# Designing a minibinder for a bacterial carrier domain

The chemical problem at this site is that exposed hydrophobic side chains sit right beside acidic ones, so a binder has to cover the former without leaving the latter buried and unpaired. The target is a carrier domain-containing protein from Pseudomonadota, and the binder has 87 residues.

Target sequence: MNENTVGTHTIDEIILIISEVLQLSDRVRQRMTAETQLLGAVPEFDSMAVVSVITALEEHYGFVIDDDEVEASTFETVGSLVDFVNGKLL

Starting binder: SDDFMARFLREAERRLAEMERRAADPDGDPEELADEIFRLLLRFWREVRRNRRRLTPEQRRFVREYYQRFGRILVALIRRARRRAAA

A model of the two together, with the target as the first chain:
Amino acid sequence: MNENTVGTHTIDEIILIISEVLQLSDRVRQRMTAETQLLGAVPEFDSMAVVSVITALEEHYGFVIDDDEVEASTFETVGSLVDFVNGKLL
Amino acid sequence: SDDFMARFLREAERRLAEMERRAADPDGDPEELADEIFRLLLRFWREVRRNRRRLTPEQRRFVREYYQRFGRILVALIRRARRRAAA
Repeated sequence: MNENTVGTHTIDEIILIISEVLQLSDRVRQRMTAETQLLGAVPEFDSMAVVSVITALEEHYGFVIDDDEVEASTFETVGSLVDFVNGKLL
Repeated sequence: SDDFMARFLREAERRLAEMERRAADPDGDPEELADEIFRLLLRFWREVRRNRRRLTPEQRRFVREYYQRFGRILVALIRRARRRAAA
């Protein structure tokens, strides 16, 4: 059984994706948690960040995200984004 | 296809200008407007993505400016909505 394949790996993978999109340092990346606020909290996480993250998630996980599957609150924290991705992975 | 993208981008500019005016209105509902703007962002992005290799340099410049303007009002609205929810 691939324990942690979806859960633990998903949050680490999403933090990496966010870090690459925002060009964050390793120090900032390693401090990120599920409670880290994104959209509306940091100026770097803007509309370009939202669409870039969506693109990266689709490419990394191989799914398609429809317009009505996400809303602004989906990108509120790292945790809310992880919850969304876990739902897409079933 | 070329006519479609030119028309689409002109409409997107018109809608963005409208959203900027509505975002400046203090009587508006920032949460509802942020949700509406978020859906428009995603629709805009998908059309641009579908046609990305056919965009002219001028259209690519417009797309870049669109994201910058859009991001400013979206973040401002999200912050206003959070302040209202926290009060």

All structures and binding outcomes here are computational estimates, and none has been measured. The binder meets the target through its helices 2 and 3. Each mutant is built on, and compared with, the best design so far, which I call the working design.

## The hydrophobic patch and its acidic rim

The first mutation is F to M at position 38, where the binder's ring rests against the target's V50, V70, E71, A72 and F75. The modelled mutant should bind more tightly than the start, and it becomes the working design. Methionine touches the same residues, so the contacts alone don't explain the gain, though a flexible chain may fit more easily than a rigid ring.

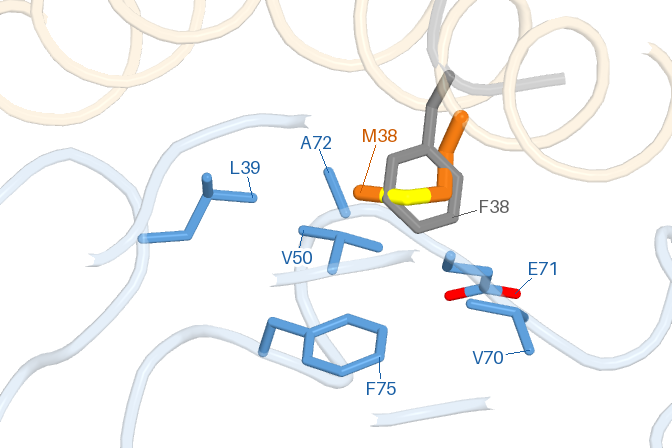
F to M at position 38 near V50, V70 and F75, with the old side chain gray, the new one orange and target residues blue. Each close-up shows one of several predicted models, with close polar atoms joined by dashes; the discussion ignores those that don't recur across predictions.

Next comes L to Y at position 41, a leucine lying against the target's S47. Carrying this mutation, the binder forms a far weaker predicted interaction. No reliable pose emerges, so I can only infer that a large ring with a hydroxyl is hard to accommodate here.

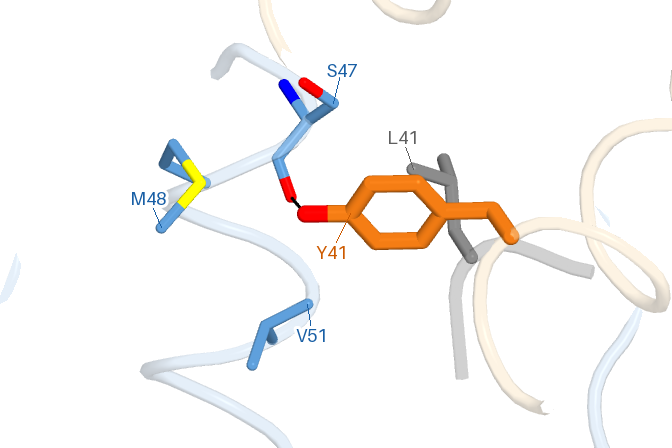
L to Y at position 41, with target S47, M48 and V51.

R to D at position 46 replaces an arginine that pairs with the target's E58, touches D66 and hydrogen-bonds to the backbone of I65. If we introduce it, we expect much looser binding. The complex can't be modelled with confidence, plausibly because a hydrogen-bond donor has become a negative charge among acids.

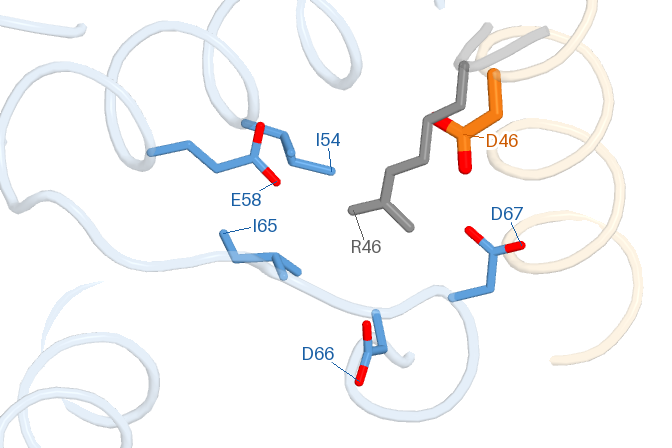
R to D at position 46, with target E58, I65, D66 and D67.

One mutant combines R to Y at position 49 with V to L at position 75. The arginine forms a salt bridge with the target's E58, while the valine only grazes L39 and G40. Against the working design, the pair likely loses heavily on predicted binding, with no dependable pose. Losing the salt bridge is a reasonable suspect, but the two effects can't be separated.

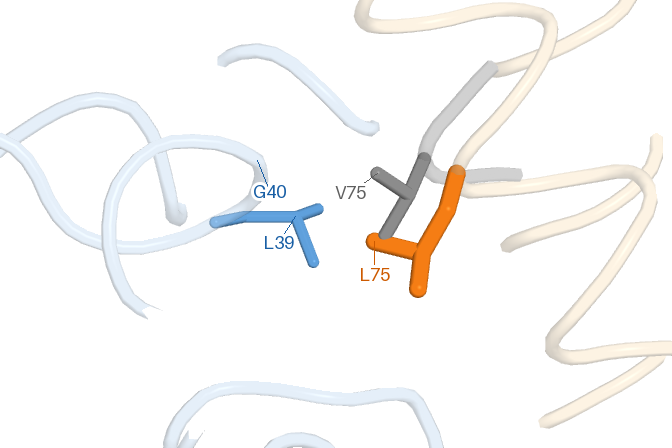
V to L at position 75, with target L39 and G40.

## Helix 2, between the target's A72 and T55

Now take A to R at position 34 with M to A at position 38. The binder's A34 hardly reaches the target's A72, whereas M38 fills the patch around V50 and F75. This mutant is expected to bind far less tightly, and its placement is uncertain. Alanine could leave a cavity, arginine could crowd the edge, or both.

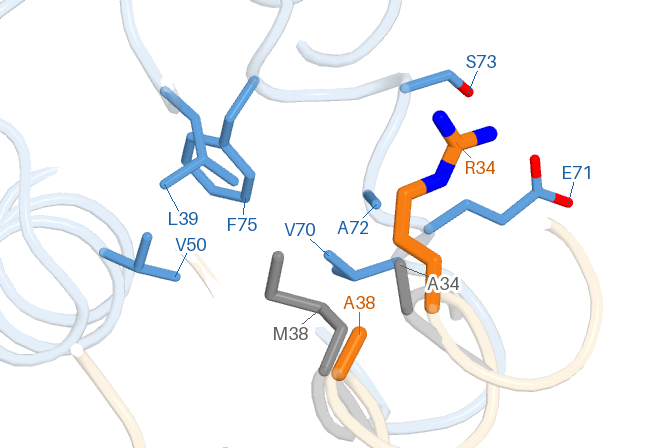
A to R at position 34 and M to A at position 38, laid onto the earlier design's pose near target V50, A72 and F75.

Another pair is L to F at position 41 and W to R at position 45. The leucine touches the target's S47, and the tryptophan covers M48 and V51 while hydrogen-bonding to T55. With both mutations, the computed interaction is weaker than the working design's.

The binder's F41 now meets V51 and I54, and its R45 keeps the T55 bond and pairs with E58. Binder R43 and F70 also gain contacts, but L42 leaves I54, and R46 loses both E58 and the I65 backbone. The new contacts seem to come at the expense of existing ones.

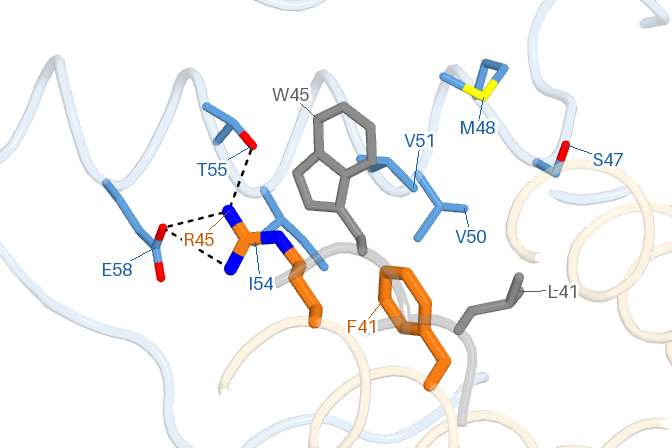
L to F at position 41 and W to R at position 45, with target V51, I54, T55 and E58.

## The loop edges and the charged contacts

D to H at position 35 changes an aspartate that hydrogen-bonds to the backbone of the target's A72 and lies against the like-charged E71. If we make this swap, the prediction is much looser binding. No convincing pose is found. The charge repulsion should be gone, so perhaps the ring is too bulky to keep the backbone bond.

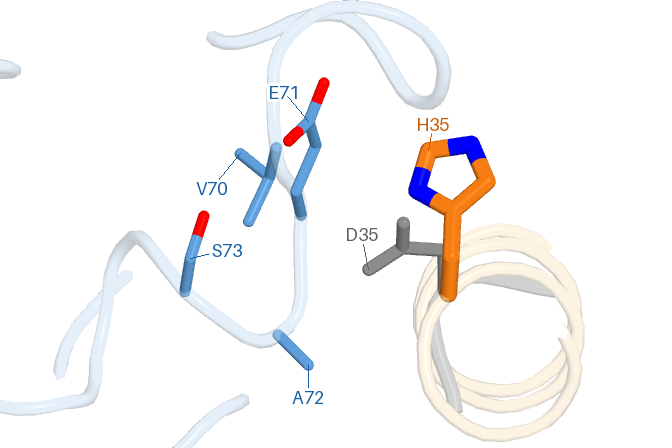
D to H at position 35, with target E71 and A72.

On helix 3, R to K at position 82 alters a residue hydrogen-bonded to the backbone of the target's L39. It likely ties on predicted binding, and the working design keeps arginine. Lysine only brushes Q37, L39 and E76, and the binder's R49 loses its bridge to E58. Neither polar contact appears indispensable in this model.

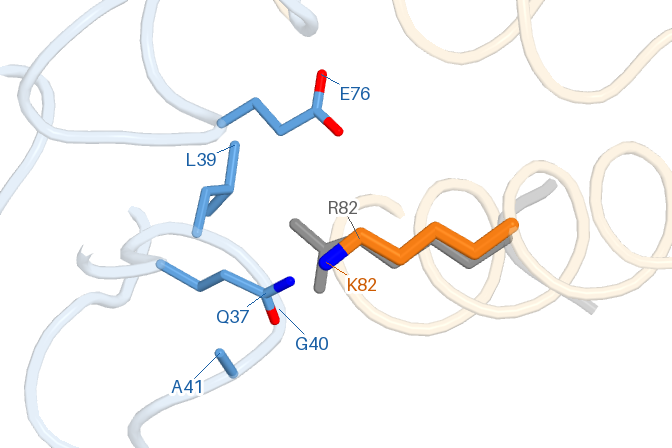
R to K at position 82, with target Q37, L39 and E76.

D to R at position 35 reverses the charge of the aspartate beside the target's E71 and A72. The mutant is predicted to bind far less tightly and has no trustworthy pose. Opposite charges look attractive on paper, but together with histidine, this suggests that fit matters more here.

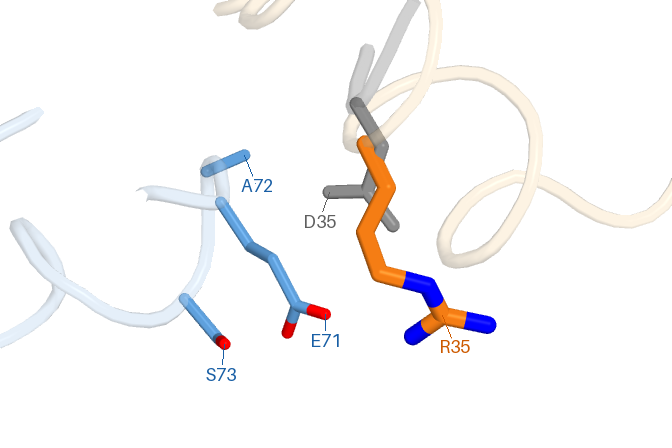
D to R at position 35, with target E71, A72 and S73.

R to D at position 49 changes the binder's salt-bridge partner for the target's E58. Carrying it, the binder makes a much weaker computed interaction, again without a settled pose. Since the bridge disappeared at little cost in the lysine mutant, placing an acid near E58 may do more harm than losing the pair.

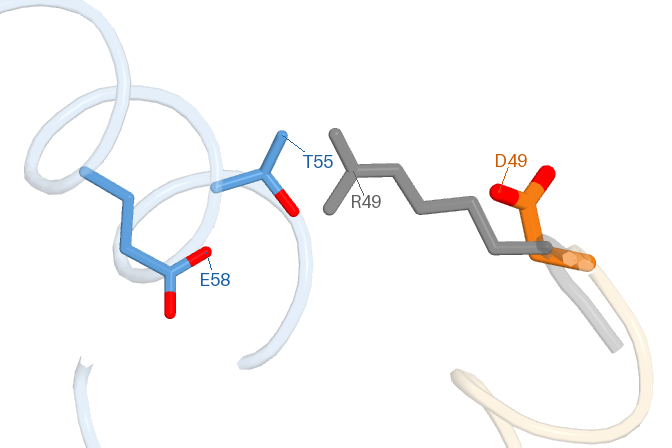
R to D at position 49, with target T55 and E58.

## Side chains facing the target's D67 and E71

L to V at position 42 shortens a side chain touching the target's I54, D67 and V70. If we introduce it, we expect much tighter binding, and this mutant becomes the working design. Valine retains only the D67 contact. Fewer contacts don't explain a gain, but the smaller residue may let the helix seat with less crowding.

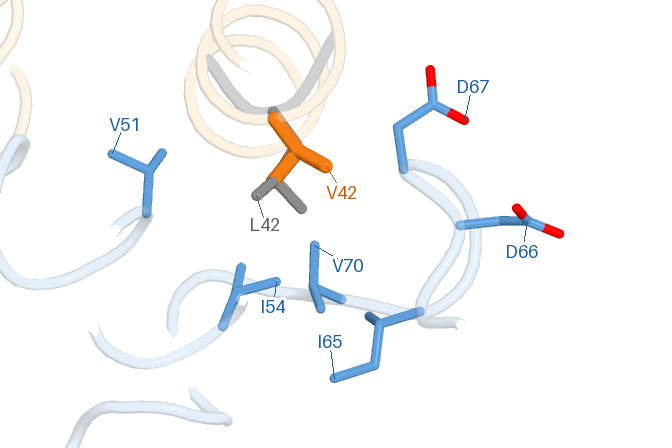
L to V at position 42, with target I54, D67 and V70.

Next, D to N at position 35 comes with I to V at position 78. The aspartate still sits by the target's E71 and A72, and the isoleucine touches L39 and A72. The pair likely wins on predicted binding, and both mutations are carried forward.

Asparagine keeps the E71 contact and the A72 backbone bond without the repulsion. The binder's V78 retains only L39, and its M38 leaves V70. Neutralizing position 35 at nearly constant size is an appealing explanation, although neither mutation is tested alone.

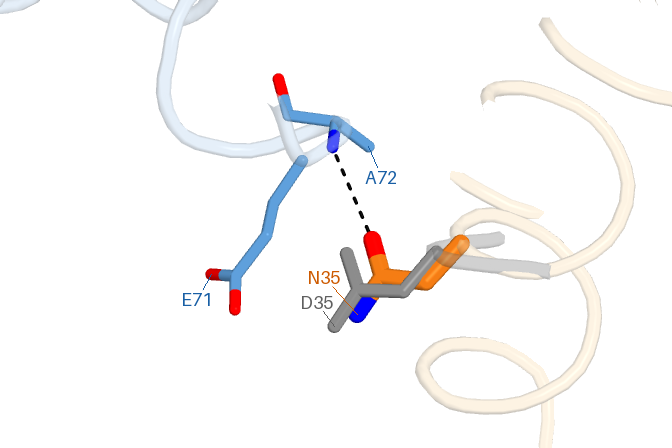
D to N at position 35, with target E71 and A72.

## The central face and its surroundings

W to F at position 45 changes the ring that covers the target's M48 and V51 and bonds to T55. The modelled mutant should bind far less tightly than the working design. Phenylalanine keeps only V51. Binder M38 and L41 gain contacts, while R39 and Y67 each lose one. Tryptophan probably suits this spot by combining a broad surface with a hydrogen-bond donor, whereas the earlier arginine kept the bond without that packing.

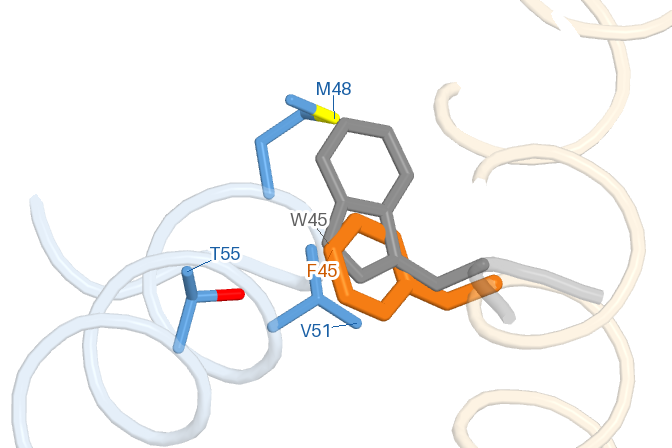
W to F at position 45, with target M48, V51 and T55.

R to A at position 54 trims a binder residue with no persistent target contact. The predicted interaction roughly matches that of the working design, which stays as it is. Alanine makes no lasting contact either, as suits a position outside the interface.

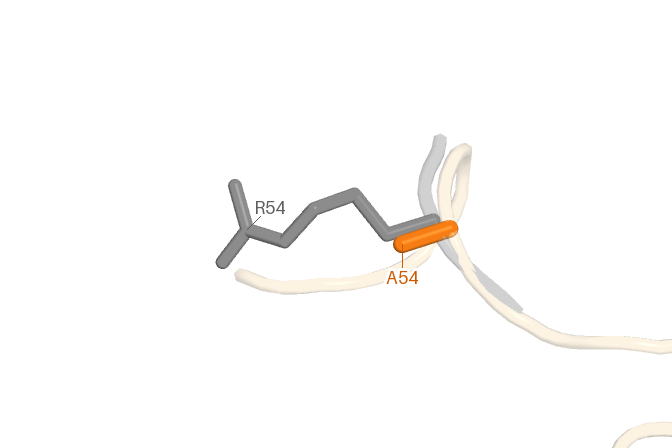
R to A at position 54, with no target residue near enough to draw.

N to M at position 35 is paired with Y to Q at position 67. The asparagine bonds to the target's A72 backbone, while the tyrosine lies across S47, M48 and V51 and makes a backbone hydrogen bond with S47. With both, we expect much looser binding, and no clear pose results. Methionine can't reproduce the amide's bond and glutamine lacks the aromatic face, so either could be responsible.

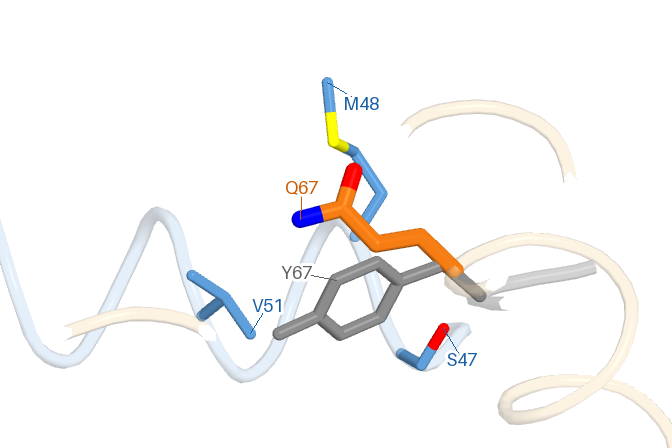
Y to Q at position 67, with target S47, M48 and V51.

M to E at position 38 comes with R to Q at position 39. The methionine contacts the target's V50, E71, A72 and F75, and the arginine rests on D67. This pair likely loses badly on predicted binding and yields no credible pose. Burying a carboxylate in a hydrophobic patch should be costly, though removing a positive charge near D67 may contribute.

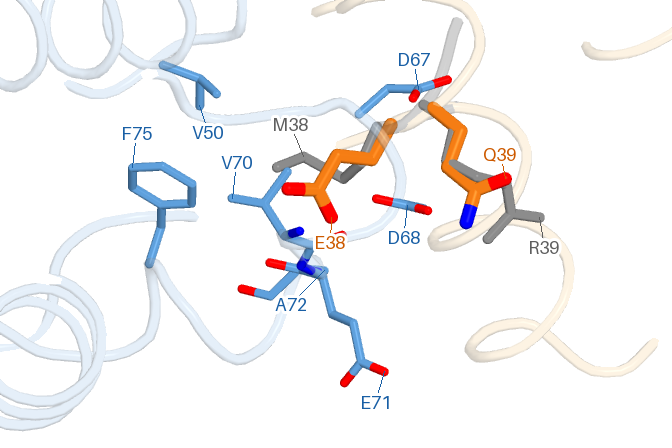
M to E at position 38 and R to Q at position 39, laid onto the earlier design's pose near target V50, D67, E71 and F75.

## The whole interface

The best design overall carries D to N at position 35, F to M at 38, L to V at 42 and I to V at 78. It has a confidently modelled interface and is predicted to bind far better than the start.

Final binder: SDDFMARFLREAERRLAEMERRAADPDGDPEELANEIMRLLVRFWREVRRNRRRLTPEQRRFVREYYQRFGRILVALVRRARRRAAA

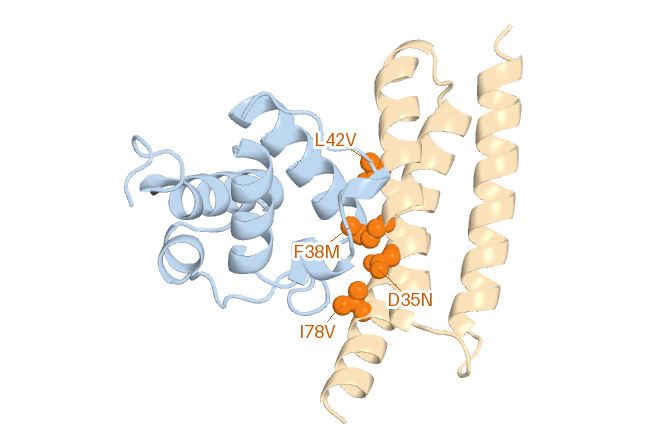
The final complex, with the target pale blue, the binder pale orange and side chains that differ from the start as orange spheres.

The predictions favor a closely fitted hydrophobic center: flexible M at binder position 38, L at 41, small V at 42, and W at 45 for both packing and the bond to target T55. Binder Y67 covers the target's M48 and V51, while L74 and V78 meet its L39.

Around that center, they favor a compact, neutral hydrogen-bonder at binder position 35 and arginines at 46 and 49, facing the target's I65 backbone and E58. Binder R39 and R43 sit against target D67, and R79 and R82 bond to the loop backbone, with lysine tolerated at 82. The mutations to avoid, by these predictions, are acids at 46 or 49, bulky residues at 35, 41 or 42, and, less certainly, anything tiny or charged at 38.